The target was a CMP/dCMP-type deaminase domain-containing protein from Bradyrhizobium.

Target sequence: MDDASGRDEHFLRLSFAAARRSLTRGNHPFGCIVVDADGTVLIETENGYMPDHDATAHAERLAATQACRTLDREVLAKVTLYSSAEPCAMCAGAIYWAGIGRVVYGLSEHRLRGITGNHPENPTLDLPCREVFASGQRPTEVVGPLLEDEAEALHDGVWTK

Starting binder: VIIIMSKNPAVRDRMLRRFREVMRNGGDESGPSAETVAFFRAAAEQMHENGDLDDEEYYAIFA

Here is the predicted structure of the unmutated complex.
Amino acid sequence: MDDASGRDEHFLRLSFAAARRSLTRGNHPFGCIVVDADGTVLIETENGYMPDHDATAHAERLAATQACRTLDREVLAKVTLYSSAEPCAMCAGAIYWAGIGRVVYGLSEHRLRGITGNHPENPTLDLPCREVFASGQRPTEVVGPLLEDEAEALHDGVWTK
Amino acid sequence: VIIIMSKNPAVRDRMLRRFREVMRNGGDESGPSAETVAFFRAAAEQMHENGDLDDEEYYAIFA
């Protein structure tokens, strides 16, 4: 049996664990990991808004930053970034510029928008990450949504104010 | 943010070279920022403390 989907589900669940830890730090439940071709988790990030009040410190953007700092372009082309939620257009741009070759995400931005509504702390964009990547000069592989019910559960009770 | 060393020797070597480059060029006018140096130092120290880097690897970063 082909285990490629099972591998993606395994690592995506690790990003969900990072999202849960983000809540314990007073940030929204977004988590991200970067995995090399051999299955080693190289980078783990959480939403980093607090304590610095950095509204751009999305888990994916932080992961792209650290990937560029620690990995060269040949390695970056072969890693997979796993995100608990679909990267917004900002994060898709960061992932593209980092040269990360593959992205797997859990909760679609469409479903997240349905949960958050007009919440001022998460004014979602309406520009799918696939459209951002399709505008680039090199391909980025995208898998998702995946495990979307589990990914959505991370947000239970978070956006009710 | 957590950084973990690759178990692939070629990737690990490339990561170690990047750490060494950051440490060597820290403080230079055209080198990495003090914030970047502090981040790499903290990551290396954590990895050494938890056994992800052996003594030879760790001290080579700061050589």

All structures and outcomes here are computational: a prediction, not an assay, decided each call.

The first design made the replacement R14->Q in the binder's first helix, where arginine had rested against target D72 and formed salt bridges with D72 and E74. The call was that predicted binding went up, and this became the incumbent, the design to beat. Q14 hydrogen-bonded to the target backbone at T70 and D72 and lay against L71 and D72, while binder R18 gained a salt bridge to D72. A neutral amide may suit this stretch of backbone, leaving the acid to R18.

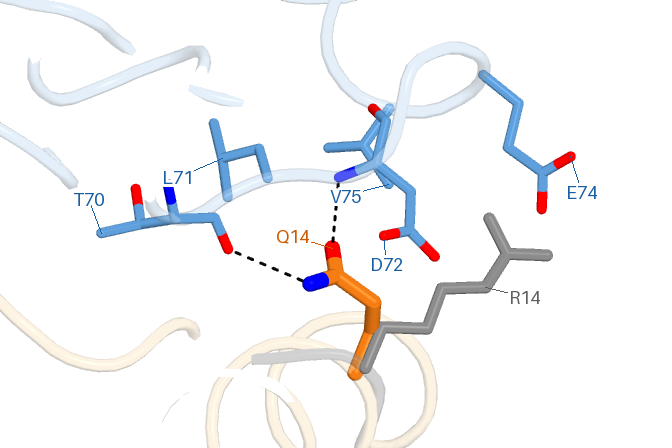
R14->Q beside target T70, L71, D72, E74 and V75, with the old side chain gray, the new one orange and target residues blue. These views use one predicted model apiece and draw its polar contacts as dashes; the text goes by what most predictions agree on, which may be fewer bonds.

Next came K7->R, at a binder loop lysine that only grazed target T40. Modelled engagement was comparable to the incumbent's, so K7 stayed. R7 made a backbone hydrogen bond with T40, but exchanging one long cation for another apparently mattered little.

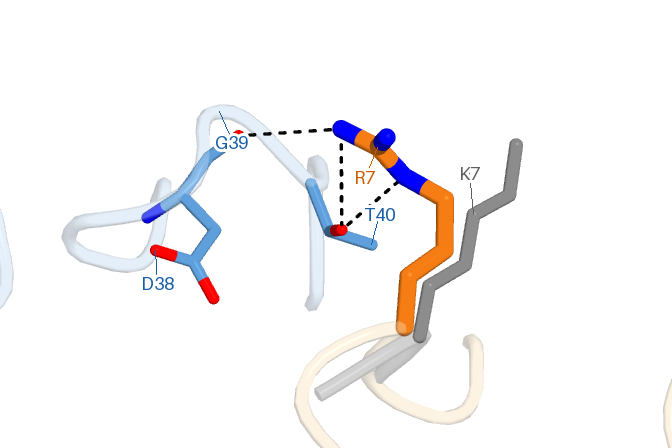
K7->R near target D38, G39 and T40.

R18->H replaced a first-helix arginine that bonded to the backbone of target R69, leaned on T70 and paired with D72. This binder was predicted to be far looser and was dropped. It could not be placed reliably on the target. Histidine is shorter and mostly neutral, so it probably could not span the same partners.

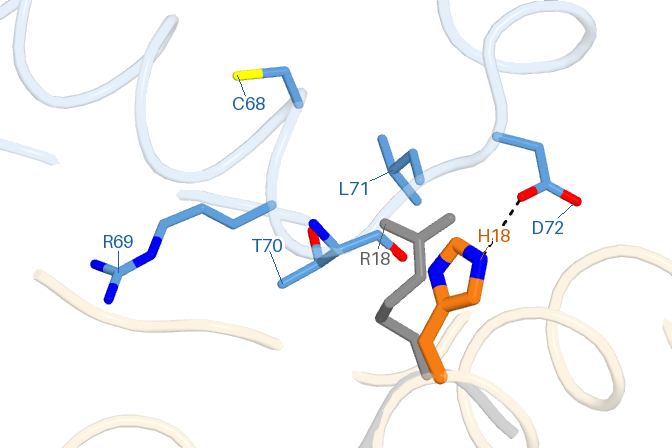
R18->H beside target residues C68 through D72.

I4->N changed a residue in the binder's N-terminal stretch that sat against target V41 and L42 and paired backbone to backbone with L42. With it applied, predicted binding was enhanced, and N4 joined Q14 in the incumbent. Asparagine kept the pairing and added a hydrogen bond to the V41 backbone. This target strand seemed to reward a polar partner more than hydrophobic contact.

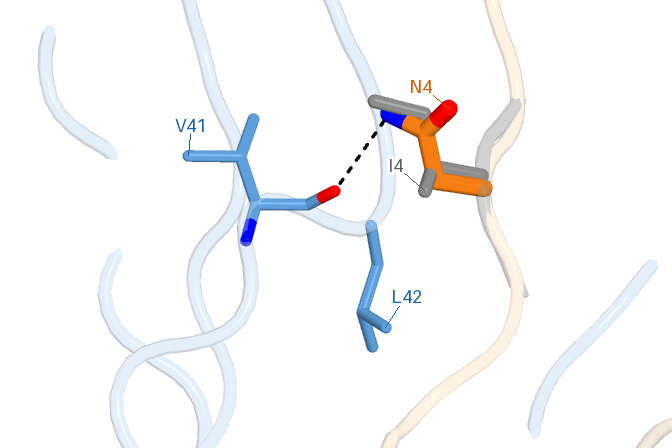
I4->N next to target V41 and L42.

The next design combined V1->L, V11->T and D28->E. Binder V1 had touched target T45, binder V11 had touched target V75, and binder D28 had no consistent partner. The computed outcome was a decline, and none was kept. L1 lay against target Q66 instead, T11 still met V75, and E28 stayed unengaged. The shift at position 1 was a plausible cause, though this design alone could not establish it.

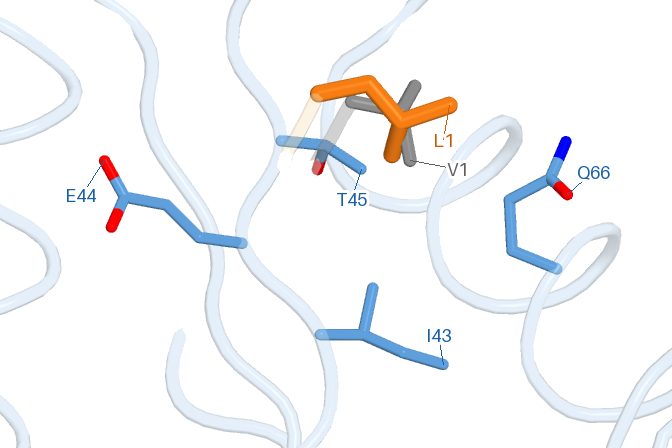
V1->L with target I43, E44, T45 and Q66.

N4->I, K7->N and Q14->Y came together, altering the binder's hydrogen bonding to target V41, its light touch on T40, and its contacts with T70 through D72. The variant was expected to bind far more weakly than the incumbent and was discarded, with no dependable pose. The return to I4 and the loss of the Q14 amide probably both hurt, but the three effects could not be separated.

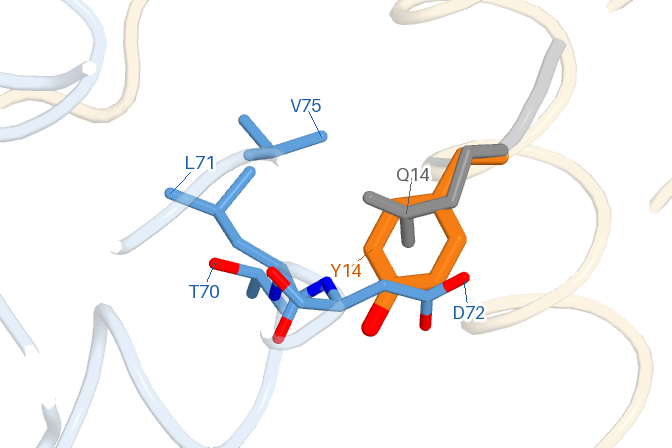
Q14->Y laid onto the earlier design's pose, near target T70, L71, D72 and V75.

V11->T was then tried alone, at the first-helix valine facing target V75. Predicted binding came out flat, and the incumbent kept valine. Threonine preserved the contact, probably because it has nearly the same branched shape.

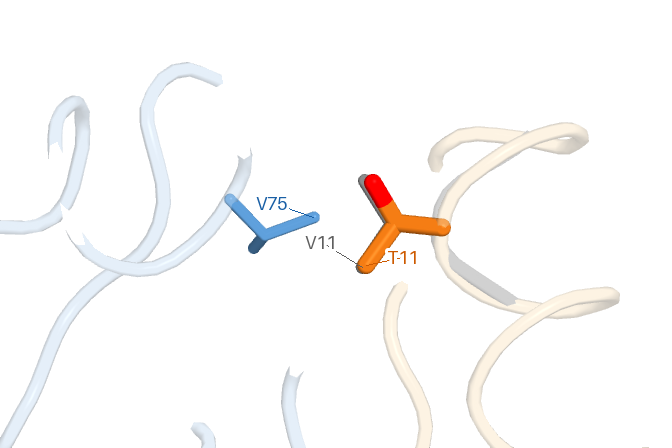
V11->T against target V75.

V1->L also got its own design, replacing the valine that met target T45. Modelled engagement was reduced, so V1 stayed. Leucine again contacted target Q66 in place of T45, suggesting that the longer side chain fitted less well beside the strand. This replacement could account for the earlier decline with V11->T and D28->E.

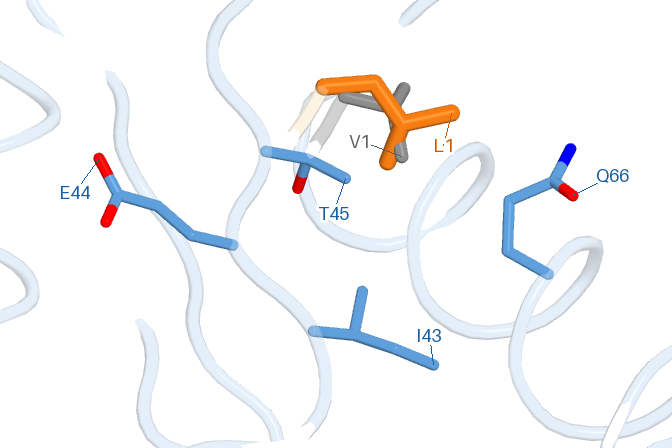
V1->L among target I43, E44, T45 and Q66.

M5->N, V11->Y and F40->K followed. Binder M5 had brushed target T40 and L42, V11 had met target V75, and F40, in the binder's second helix, had rested on target R69 and T70. The prediction was a far looser binder, which was set aside. No trustworthy pose emerged. Lysine beside R69 might be repelled and tyrosine might crowd V75, but neither was tested alone.

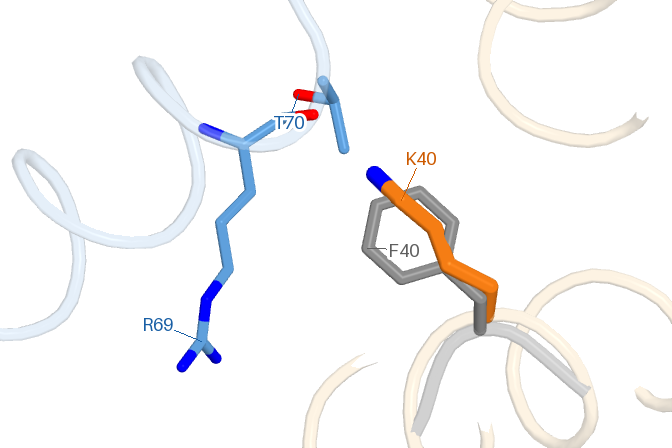
F40->K laid onto the earlier design's pose, by target R69 and T70.

Another design carried V11->I, R18->N and F40->W. The old residues had contacted, respectively, target V75, the C68 to T70 stretch plus D72, and R69 with T70. With these applied, computed binding was greatly reduced, and the incumbent stood. The binder's placement was uncertain. Given the histidine result, losing R18 was a reasonable suspect, though the other replacements may have contributed.

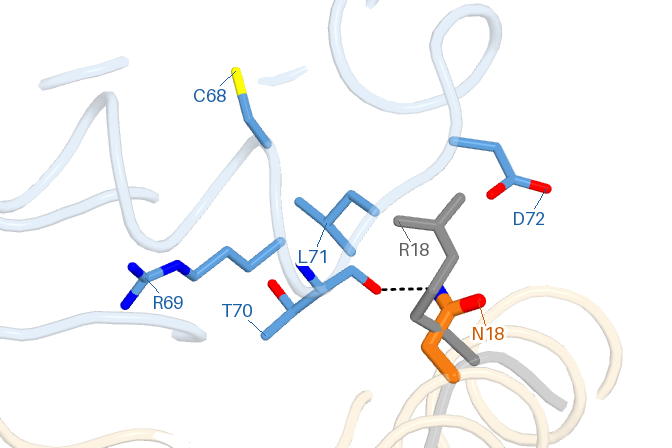
R18->N alongside target residues C68 through D72.

V1->W, K7->Y and F39->N changed binder residues that had touched target T45, T40 (faintly) and Q66. The predicted outcome was a steep decline, and nothing was carried forward. Without a reliable pose, added bulk near the N-terminus and loss of the F39 ring both remained possible explanations.

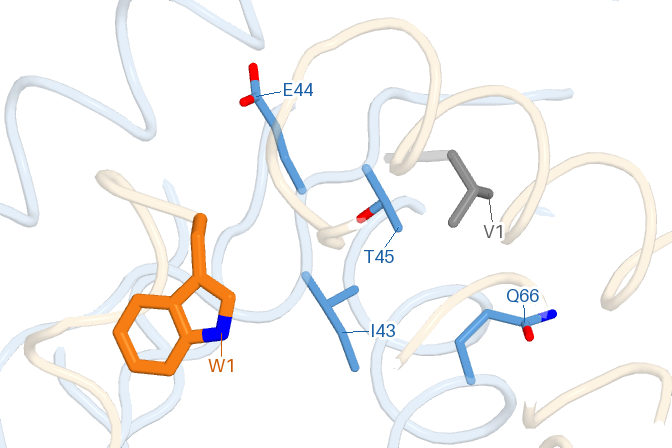
V1->W laid onto the earlier design's pose, near target I43, E44, T45 and Q66.

A42->E put a charge on the binder's second helix, where alanine had no lasting target contact. The variant was expected to bind on par with the incumbent and was not adopted. Glutamate found no steady partner either, presumably because the position lay outside the interface.

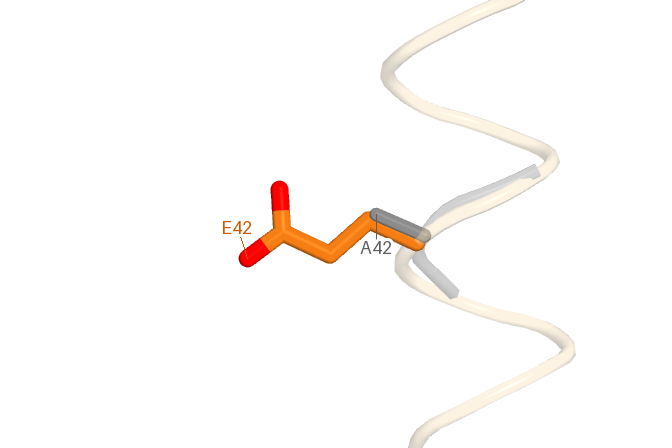
A42->E, with no target residue near enough to draw.

K7->I returned to the loop lysine that skimmed target T40. Here predicted binding went sharply down, and K7 was retained. No convincing pose remained, and the slight original contact did not explain so large a loss. Since arginine was tolerated, the loop may need a flexible or positively charged residue near this acidic part of the target.

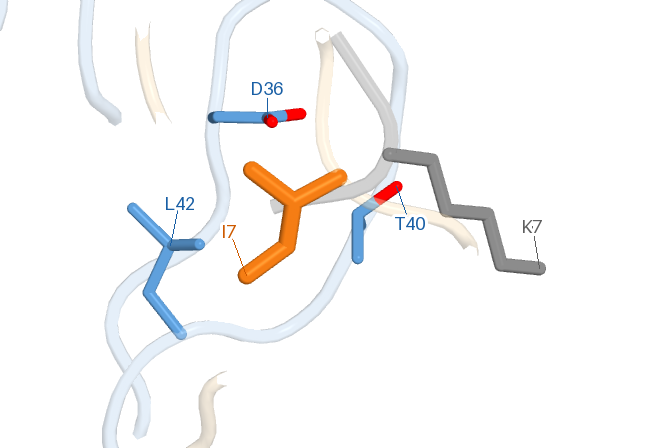
K7->I near target D36, T40 and L42.

E29->P altered a binder loop residue with no regular target partner. Modelled engagement was comparable, leaving the incumbent unchanged. P29 also stayed clear of the target, and although binder T36 gained a hydrogen bond to target R69, it apparently brought no net benefit.

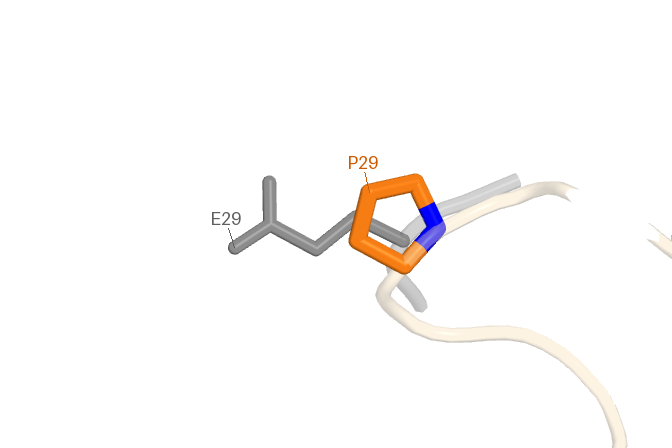
E29->P, with no target residue within drawing range.

Q14->N, F19->Q and F40->D were made together. In the incumbent, Q14 had engaged target T70 through D72, F19 had just reached T70, and F40 had covered R69 and T70. This binder was predicted to be much looser and was rejected, with no well-defined pose. A shorter amide might miss the target backbone, and two polar substitutes for phenylalanine might weaken both fold and interface.

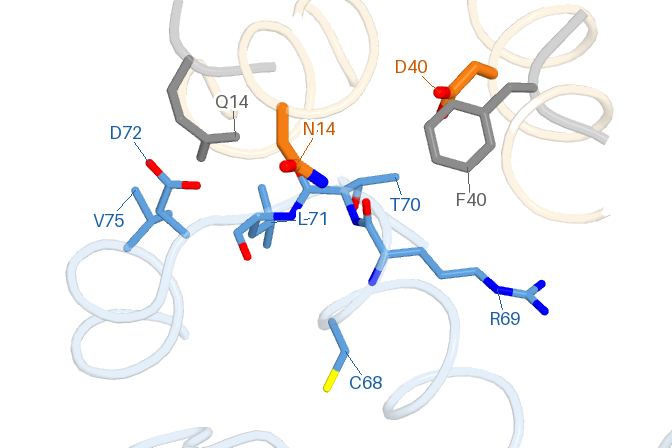
Q14->N and F40->D laid onto the earlier design's pose, with target C68 through D72 and V75.

S6->I replaced the binder loop serine that hydrogen-bonded to target D36. With isoleucine there, predicted binding fell steeply, so S6 stayed. The complex could not be modelled with confidence. The likely problem was a bulky hydrocarbon, unable to donate a side-chain hydrogen bond, beside a carboxylate.

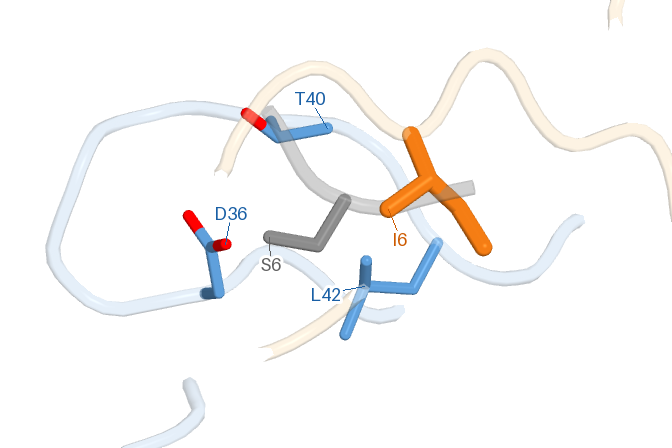
S6->I beside target D36, T40 and L42.

V11->T, F40->M and D52->V were combined next. Binder V11 had met target V75, binder F40 had met target R69 and T70, and binder D52 had no stable contact. The computed outcome was an improvement, and all three entered the incumbent. T11 and M40 kept those partners, while V52 remained unengaged.

The binder's N-terminus also rearranged. V1 left target T45, paired with the E44 backbone and made a backbone hydrogen bond with Q66, while binder I2 gave up target E44 to lie against I43. Flexible methionine may have let the binder settle differently. However, although V11->T had been neutral alone, neither other replacement was isolated, so the credit belonged to the set.

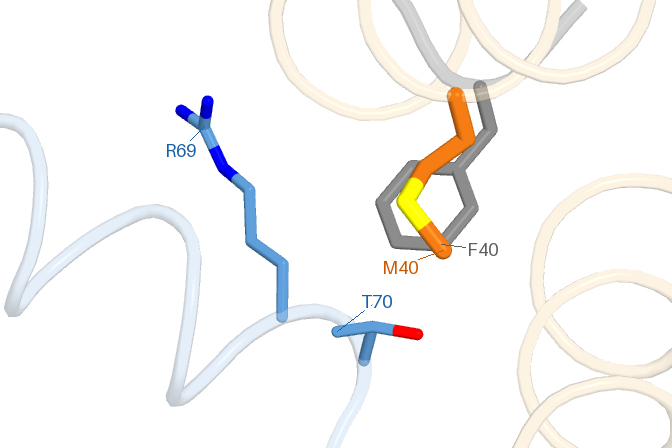
F40->M against target R69 and T70.

That design was the best overall, predicted to bind far better than the start, and it carried I4->N, V11->T, R14->Q, F40->M and D52->V.

Final binder: VIINMSKNPATRDQMLRRFREVMRNGGDESGPSAETVAFMRAAAEQMHENGVLDDEEYYAIFA

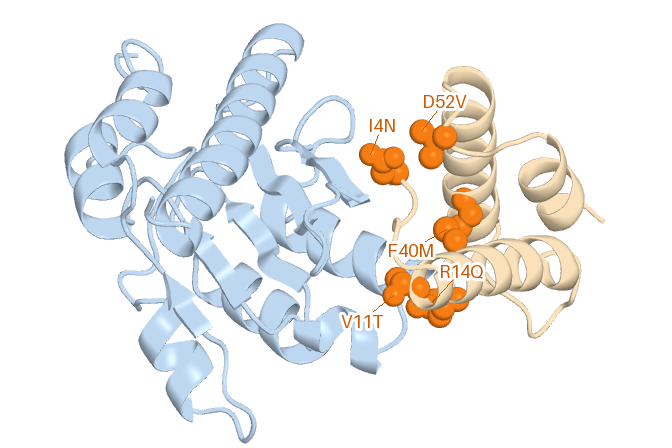
The whole final complex, with the target pale blue, the binder pale orange and side chains changed from the start as orange spheres.

For this target, the predictions favored an N-terminal binder segment that paired its backbone with target L42 and E44. Along it they preferred valine over leucine at position 1, asparagine at 4 for the backbone of target V41, serine at 6 for target D36, and lysine or arginine at 7. In the first helix they favored valine or threonine at 11 against target V75, glutamine at 14 for the target backbone at T70 and D72, and arginine at 18 reaching from target C68 and R69 to D72. Binder M15, never varied, rested on target L71.

In the second helix, the best model placed F39 against target Q66 and R69 and paired binder E35 with R69, while methionine or phenylalanine at 40 served to cover target R69 and T70. The predictions argued most clearly against histidine at 18 and isoleucine at 6 or 7. Charged residues or tryptophan at 40, asparagine at 39, and aromatics at 1, 11 or 14 also looked unfavorable, but were only seen in combinations.